# Substitutions in a helical minibinder against a phage protein

The target is a phage protein, or possibly one domain of it: MKDRFILYQPSLGGPVNSAFAVTPSDTQDLREVTRALYLGAAGSMRVRFADGTEHTYAALAAGRHPLRVVRVFSTGTTATDITGEV

The starting minibinder has 91 residues: GPEEAIKLIEEEMEELQKTFVATAAAILKAVGTTTTTTTTPEAVMAAAKKAAKTTTGTTGTTAIKGLQHYIKSYQEELEELEEELEELEEM

A model of the two together, with the target as the first chain:
């Protein structure tokens, strides 16, 4: 008999459990799928999501963005001071 | 307690909306769309719909597709925050 567990995931509205510096890379995924990306300086950003889709945001303001991404590419990204939140 | 959690969620919703408006306006400006300077989510969403109908070229179309996805991400997160707020207010 399989037990079922309901896993509660923290939302962006709750406290951030951990954060890590993001170094954009065309070849390496982030260590964890983010719940958000925090930018210290505005710029463009190219990202990949868990389903393999990619999007380029021509401009992101500085601040927190609710983007659940697996990679932040170096090519296509001019935003700096990027922090991944999980 | 629940009152502190409610306040934190309300502050996050406010910051989410401010960052969304700033980002949407910046993307629209980058694609060269003539738009008014607006400070509301509704106004920038309307401008994004208009830009999607009028923008041509590969670079502009790519930027608009990114904006449309960003809007979806914003709306989903706002809905999640609203749901959490409702649950806390019921406690």
């Amino acid at each position: 008999m399989k037990d079922r567990f309901i896993l509660y995931q923290p939302s962006l509205g709750g406290p951030v459990n951990s954060a890590f510096a993001v170094t954009p890379s065309d070849t390496q995924d982030l260590r964890e799928v983010t719940r958000a990306l925090y930018l210290g300086a505005a710029g463009s950003m190219r990202v990949r999501f868990a389903d393999g889709t990619e999007h380029t945001y021509a401009a992101l303001a500085a601040g927190r963005h609710p983007l659940r991404v697996v990679r932040v590419f170096s090519t296509g990204t001019t935003a700096t001071d990027i922090t991944g939140e999980v | 307690g629940p009152e502190e959690a409610i306040k934190l969620i309300e502050e996050e919703m406010e910051e989410l909306q401010k960052t969304f408006v700033a980002t949407a306006a910046a993307i629209l400006k980058a694609v060269g769309t003539t738009t008014t300077t607006t400070t509301t989510p509704e106004a920038v969403m309307a401008a994004a719909k208009k830009a999607a109908k009028t923008t041509t070229g590969t670079t502009g179309t790519t930027a608009i597709k990114g904006l449309q996805h960003y809007i979806k991400s914003y709306q989903e997160e706002l809905e999640e925050l609203e749901e959490e707020l409702e649950e806390l207010e019921e406690m």

The site combines strand residues F49, H55, T56 and Y57 of the target with two loop stretches, A58 to A61 and R64 to R68. The binder meets it with two helices. On helix 1, E12 forms a salt bridge with target R64, L16 rests on P66, T23 lies against L60 and hydrogen-bonds to the A61 backbone, and I27 covers A59.

On helix 3, H69 sits against target F49 and H55 and hydrogen-bonds to Y57. Binder Y70 nestles among Y57, L60, H65 and L67, with a hydrogen bond to H65. Binder E77 leans on P66, and both it and E80 pair with target R68.

All structures and binding outcomes here are computed predictions, not measurements. Each design is made from the incumbent, the best so far, and compared with it.

## Design 1: G66S, Y70R and E77F

Together, G66S, Y70R and E77F rank far below the starting design. Arginine puts a charge where the tyrosine ring filled a largely nonpolar patch, and phenylalanine cannot keep the salt bridge to target R68. Serine adds a side chain where glycine skimmed target H55, T56 and Y57. Any of these could matter, but the variant cannot be placed reliably, so its contacts are unknown.

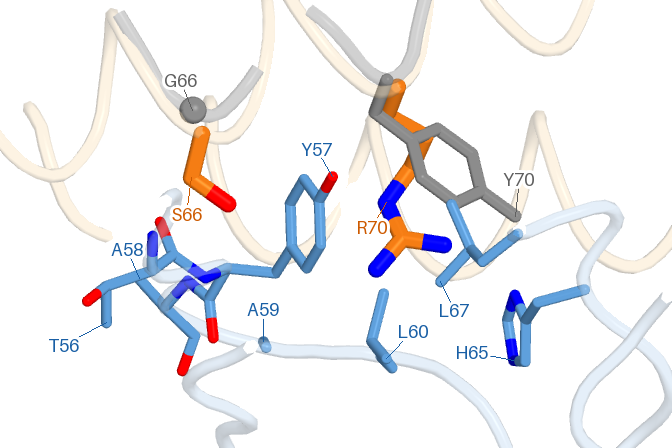
Y70R and G66S overlaid on the incumbent's pose near target T56, Y57, L60, H65 and L67, with old side chains gray, new ones orange and target residues blue. Each close-up shows one of several predicted models, with close polar atoms joined by dashes; some don't hold up in repeat predictions, and the text doesn't count them.

## Design 2: E12V

E12V alone brings a large predicted loss. The salt bridge to target R64 disappears, and valine only grazes target G13. Losing the charge pair is the likely cause, though valine is also a poorer helix former than glutamate.

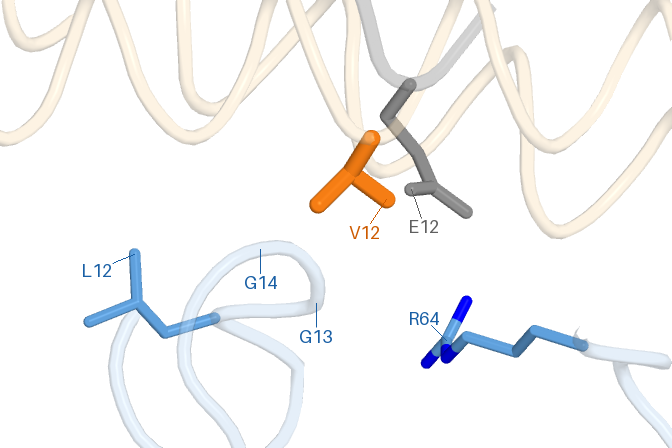
E12V beside target R64, L12, G13 and G14.

## Design 3: I27N

I27N is predicted to impair binding severely. Asparagine still lies against target A59 and even adds hydrogen bonds to the backbone of A58 and A59. An amide must shed water to make such bonds, and they may not repay that cost or replace isoleucine's nonpolar contact.

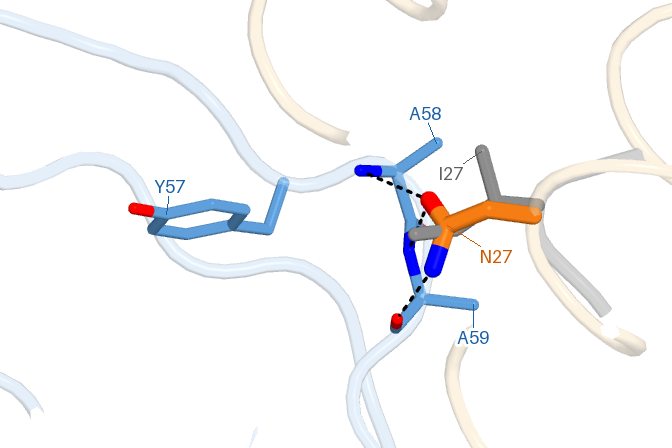
I27N with target Y57, A58 and A59.

## Design 4: A22V, I27M and Y70F

The design carrying A22V, I27M and Y70F scores far below the incumbent. No dependable binding mode emerges. Phenylalanine keeps the ring but lacks the hydroxyl for bonding to target H65, methionine is more flexible than the isoleucine that covered A59, and valine adds a branch near A61. Each looks conservative, and their effects cannot be separated.

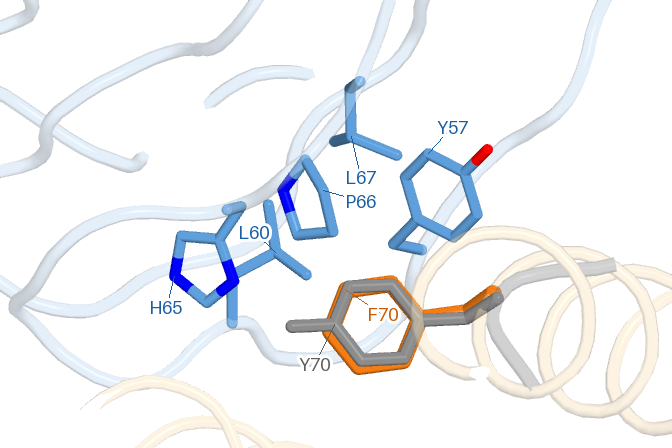
Y70F superposed on the incumbent's pose, among target Y57, L60, H65 and L67.

## Design 5: L16A, K65S and E84L

With L16A, K65S and E84L, the binder ranks much lower. Alanine gives up leucine's contact with target P66, while binder position 65 still just brushes H55 and position 84 has no lasting contact before or after. The binder shifts, bringing T23 against target H65 and breaking the hydrogen bond from H69 to target Y57. Shortening L16 is the most direct explanation, though it is not tested alone.

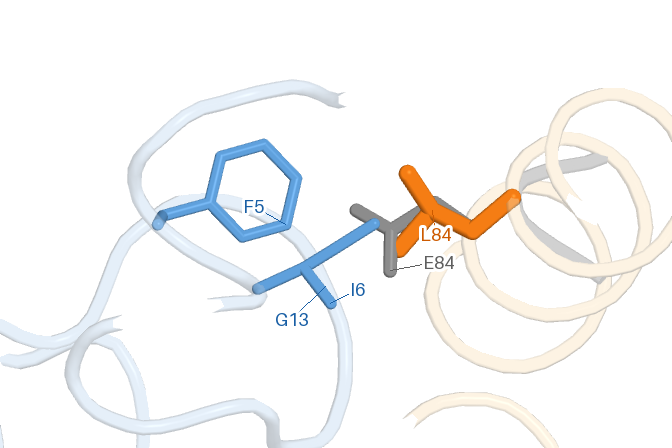
E84L with target F5, I6 and G13, the old binder overlaid on the new pose.

## Design 6: A30M

A large predicted loss follows from A30M. Alanine scarcely reaches target A58, whereas methionine presses against it and the binder moves. The longer side chain may gain its contact by displacing the rest of the interface.

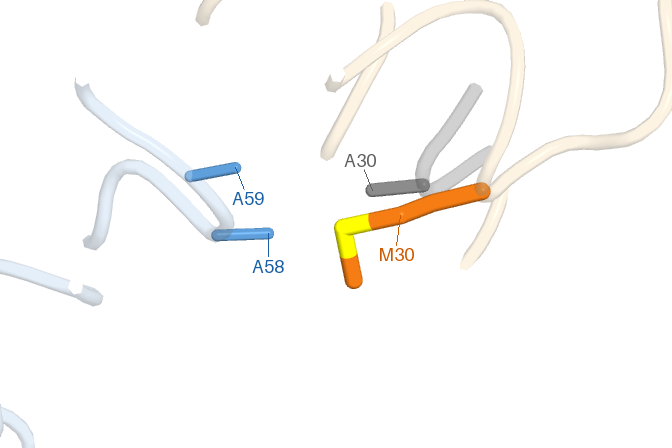
A30M next to target A58 and A59.

## Design 7: A22I, S73K and E80A

Combining A22I, S73K and E80A is predicted to impair binding greatly. The binder's placement becomes uncertain. Alanine removes a salt bridge to target R68, and lysine replaces a serine at the edge of target P66 and L67, so helix 3 grows more positive near an arginine. That may be unfavorable, but the isoleucine near target A61 could equally be responsible.

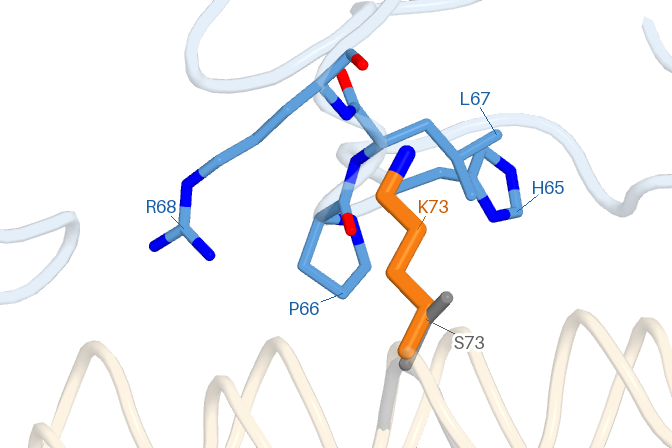
S73K laid over the incumbent's pose, alongside target H65, P66, L67 and R68.

## Design 8: A22I

On its own, A22I also scores far below the incumbent. Alanine makes only glancing contact with target A61, and the variant has no trustworthy pose, so contacts explain little. Isoleucine branches at its beta carbon, which may crowd the backbone of helix 1. Since this substitution suffices for a large loss, the previous design says little about S73K or E80A.

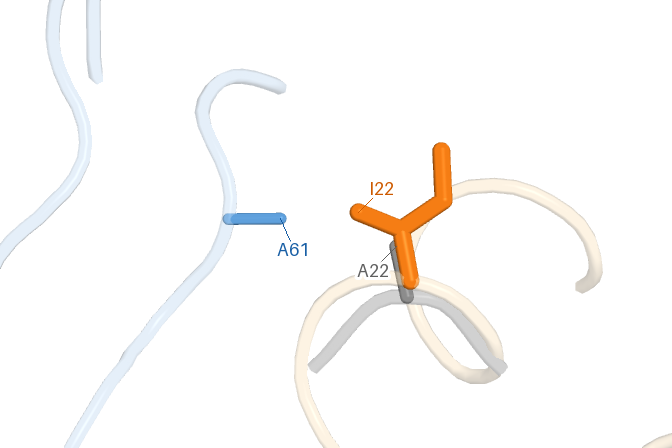
A22I near target A61, superposed on the incumbent's pose.

## Design 9: I27F, Y70F and E77V

I27F, Y70F and E77V together rank far lower. The model finds no convincing complex. The new side chains cannot reproduce the hydrogen bond to target H65 or the E77 salt bridge to R68, and a bulky ring replaces the isoleucine over target A59. Polar partners may help fix the binder's register in a way that extra hydrophobic surface does not.

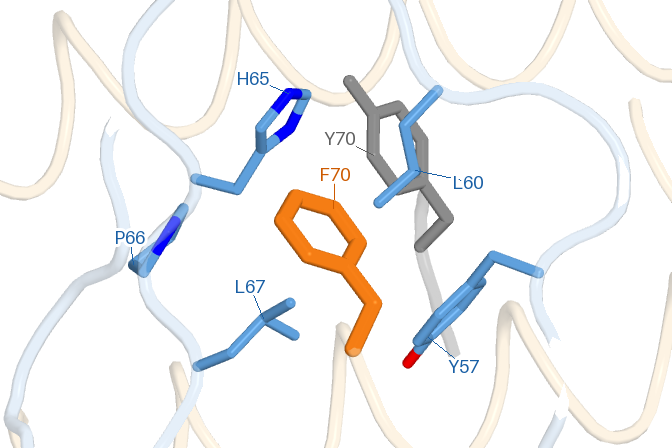
Y70F with target Y57, L60, H65, P66 and L67.

## Design 10: G32T, Y70L and S73T

The predicted loss from G32T, Y70L and S73T is large. With the docking unresolved, only the old contacts offer clues. Leucine has neither tyrosine's reach across target Y57, L60 and L67 nor its hydroxyl for H65. Threonine adds a beta branch at binder position 73, and at 32 it may restrict a loop glycine that had no steady hold on the target.

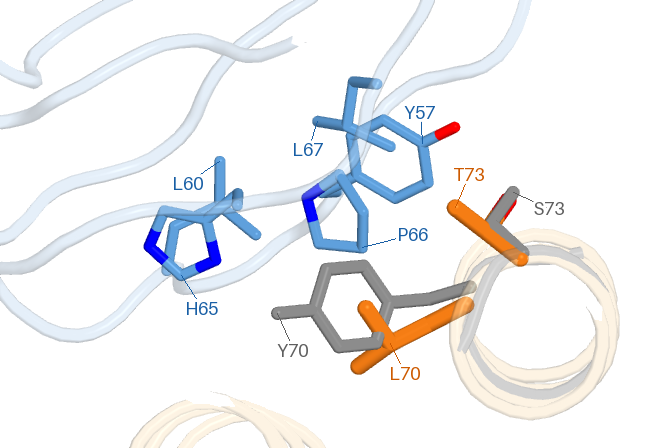
Y70L and S73T overlaid on the incumbent's pose, facing target Y57, L60, H65, P66 and L67.

## Design 11: A22L, T23W and E80V

A22L, T23W and E80V leave the binder scoring far below the incumbent. It settles into no clear orientation. Tryptophan is probably hard to fit where the small threonine met target L60 and bonded to the A61 backbone. Valine also forfeits a salt bridge to target R68 and leucine adds bulk near A61, so no single substitution can be blamed.

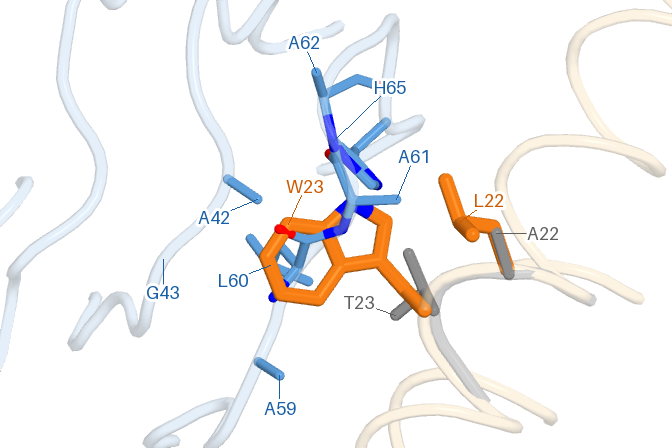
T23W and A22L placed on the incumbent's pose, near target A59, L60, A61 and H65.

## Design 12: S73M

S73M is predicted to improve binding, and this design becomes the incumbent. Where serine only skirted target P66 and L67, methionine lies against both F49 and L67. Binder H69 also gains a hydrogen bond to target H55. A flexible, unbranched nonpolar side chain seems to fill hydrophobic space that serine left open, while preserving the neighboring contacts. M73 is carried forward.

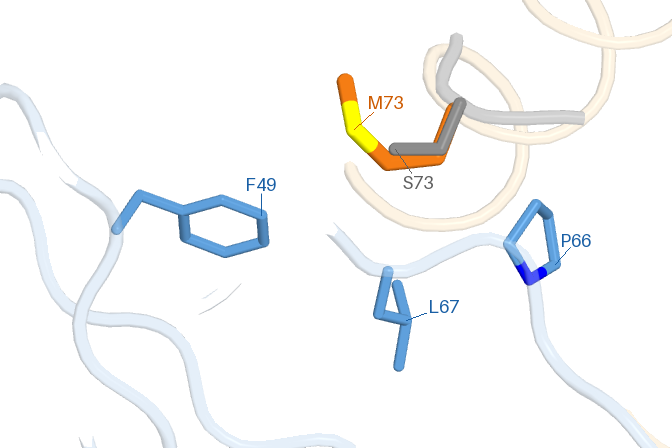
S73M with target F49, P66 and L67.

## Design 13: I27Y, H69D and E80M

Against the new incumbent, I27Y, H69D and E80M rank much lower. The pose changes, and tyrosine meets target Y57 instead of A58 and A59, which isoleucine covered. Aspartate keeps none of histidine's contacts with target F49, H55 and Y57, and methionine loses the link to R68. Separate parts of the interface change at once, and each could contribute.

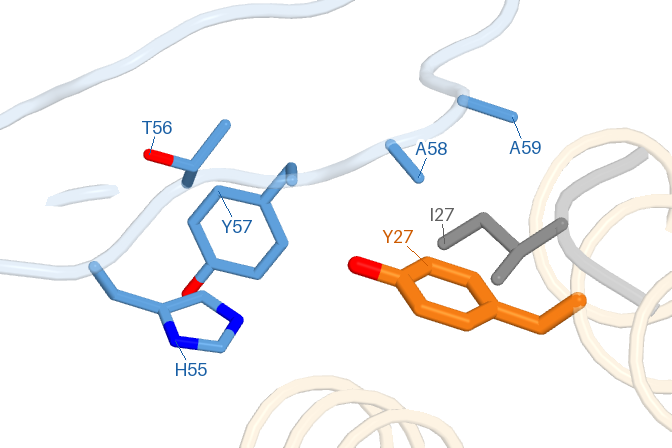
I27Y beside target H55, T56, Y57, A58 and A59.

## Design 14: H69E, Y70L and E77K

H69E, Y70L and E77K produce a large predicted loss. The complex cannot be modeled with confidence. Both binder rings that engaged target F49, H55, Y57 and H65 are gone, and lysine reverses the charge of a glutamate that paired with target R68 and touched L12 and P66. Helix 3 plausibly has too little complementary surface left.

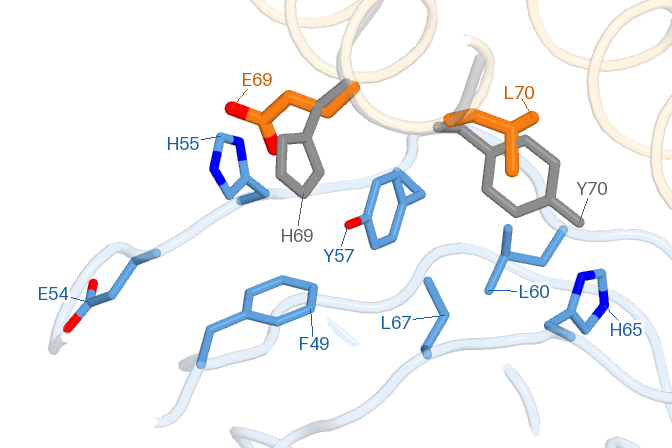
Y70L and H69E superposed on the incumbent's pose, with target F49, H55, Y57, L60, H65 and L67.

## Design 15: Q17E, A22L and E80R

The design with Q17E, A22L and E80R ranks higher and becomes the incumbent, carrying all three forward. Binder position 17 has no stable target contact either way, and leucine, like alanine, only brushes target A61. Arginine trades the salt bridge with target R68 for direct packing, bringing like charges close.

Arginines can stack despite their charge, but these contacts do not explain the gain, and no one substitution can be credited. The tolerance of leucine at 22 fits the idea that isoleucine's beta branch was the problem, although the surrounding sequence now differs too.

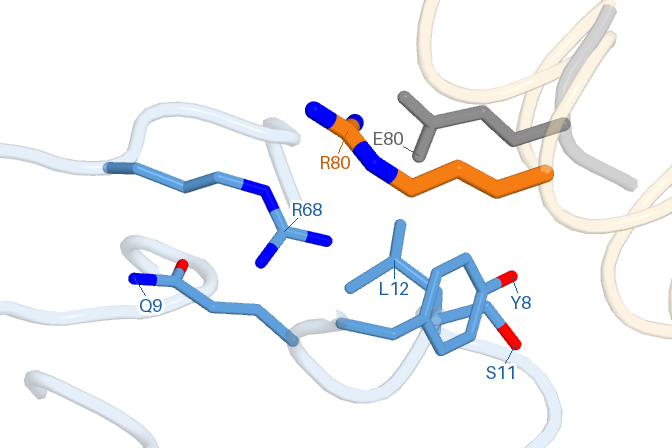
E80R with target R68, Y8, Q9, S11 and L12.

## Design 16: H69L

H69L is predicted to impair binding sharply. Leucine retains contact with target F49 but loses the packing against H55 and the hydrogen bonds to H55 and Y57. As the binder shifts, its T19 leaves target H65, I27 leaves A59 and Y70 leaves L60. Histidine's directional bonds appear to help position both helices, which a purely nonpolar side chain cannot do.

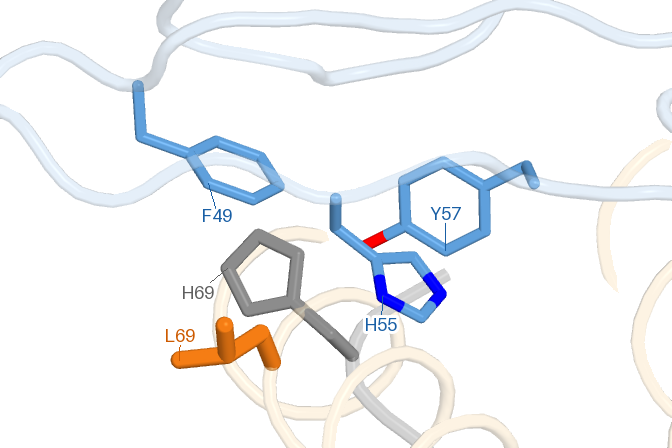
H69L among target F49, H55 and Y57.

## Design 17: R80W

R80W scores far below the incumbent. Tryptophan settles against target R35 instead of R68, the pose moves, and binder H69 loses its hydrogen bond to target H55. The large ring may favor a different resting place at the expense of the central contacts.

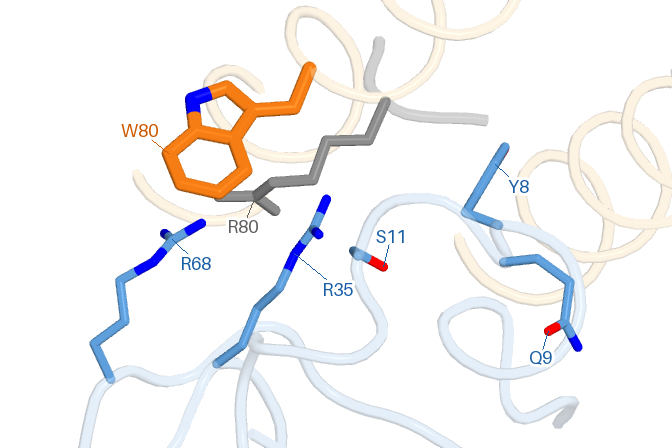
R80W with target R35, R68, Y8, Q9 and S11.

## The final design

The best overall is design 15, which ranks above the start and carries Q17E, A22L, S73M and E80R: GPEEAIKLIEEEMEELEKTFVLTAAAILKAVGTTTTTTTTPEAVMAAAKKAAKTTTGTTGTTAIKGLQHYIKMYQEELERLEEELEELEEM

Its interface is predicted with confidence.

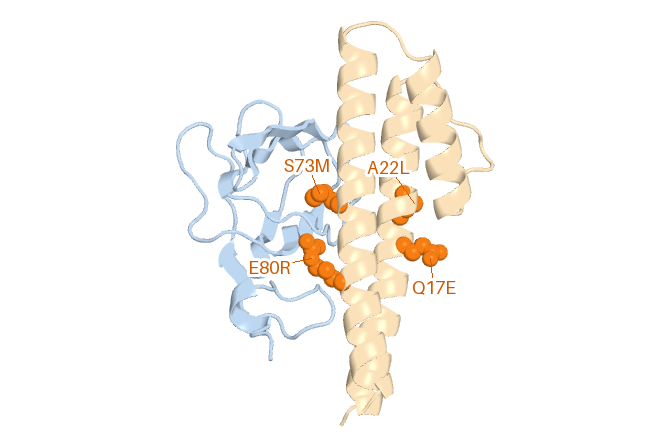
The whole final complex, with the target pale blue, the binder pale orange and side chains that differ from the start as orange spheres.

## What this target wants from a binder

The predictions favor a helix 3 that combines ring packing with hydrogen bonds. That means histidine at 69 against target F49, H55 and Y57, and tyrosine at 70 among Y57, L60, H65 and L67, although Y70 is only ever replaced alongside other residues. Methionine at 73, reaching target F49 and L67, is the one predicted gain traced to a single substitution. Glutamate at 77 maintains the salt bridge to target R68, while position 80 accommodates glutamate or arginine.

On helix 1, the favored residues are glutamate at 12 for target R64, leucine at 16 for P66, small threonines at 19 and 23 for H65, L60 and the A61 backbone, and nonpolar isoleucine at 27 for A58 and A59.

The predictions argue against replacing the polar side chains at binder positions 12 and 69 with hydrophobic ones, and against an amide at 27, a beta branch at 22, a long side chain at 30 or tryptophan at 80. They favor added contact where it leaves the existing pose and its hydrogen bonds intact.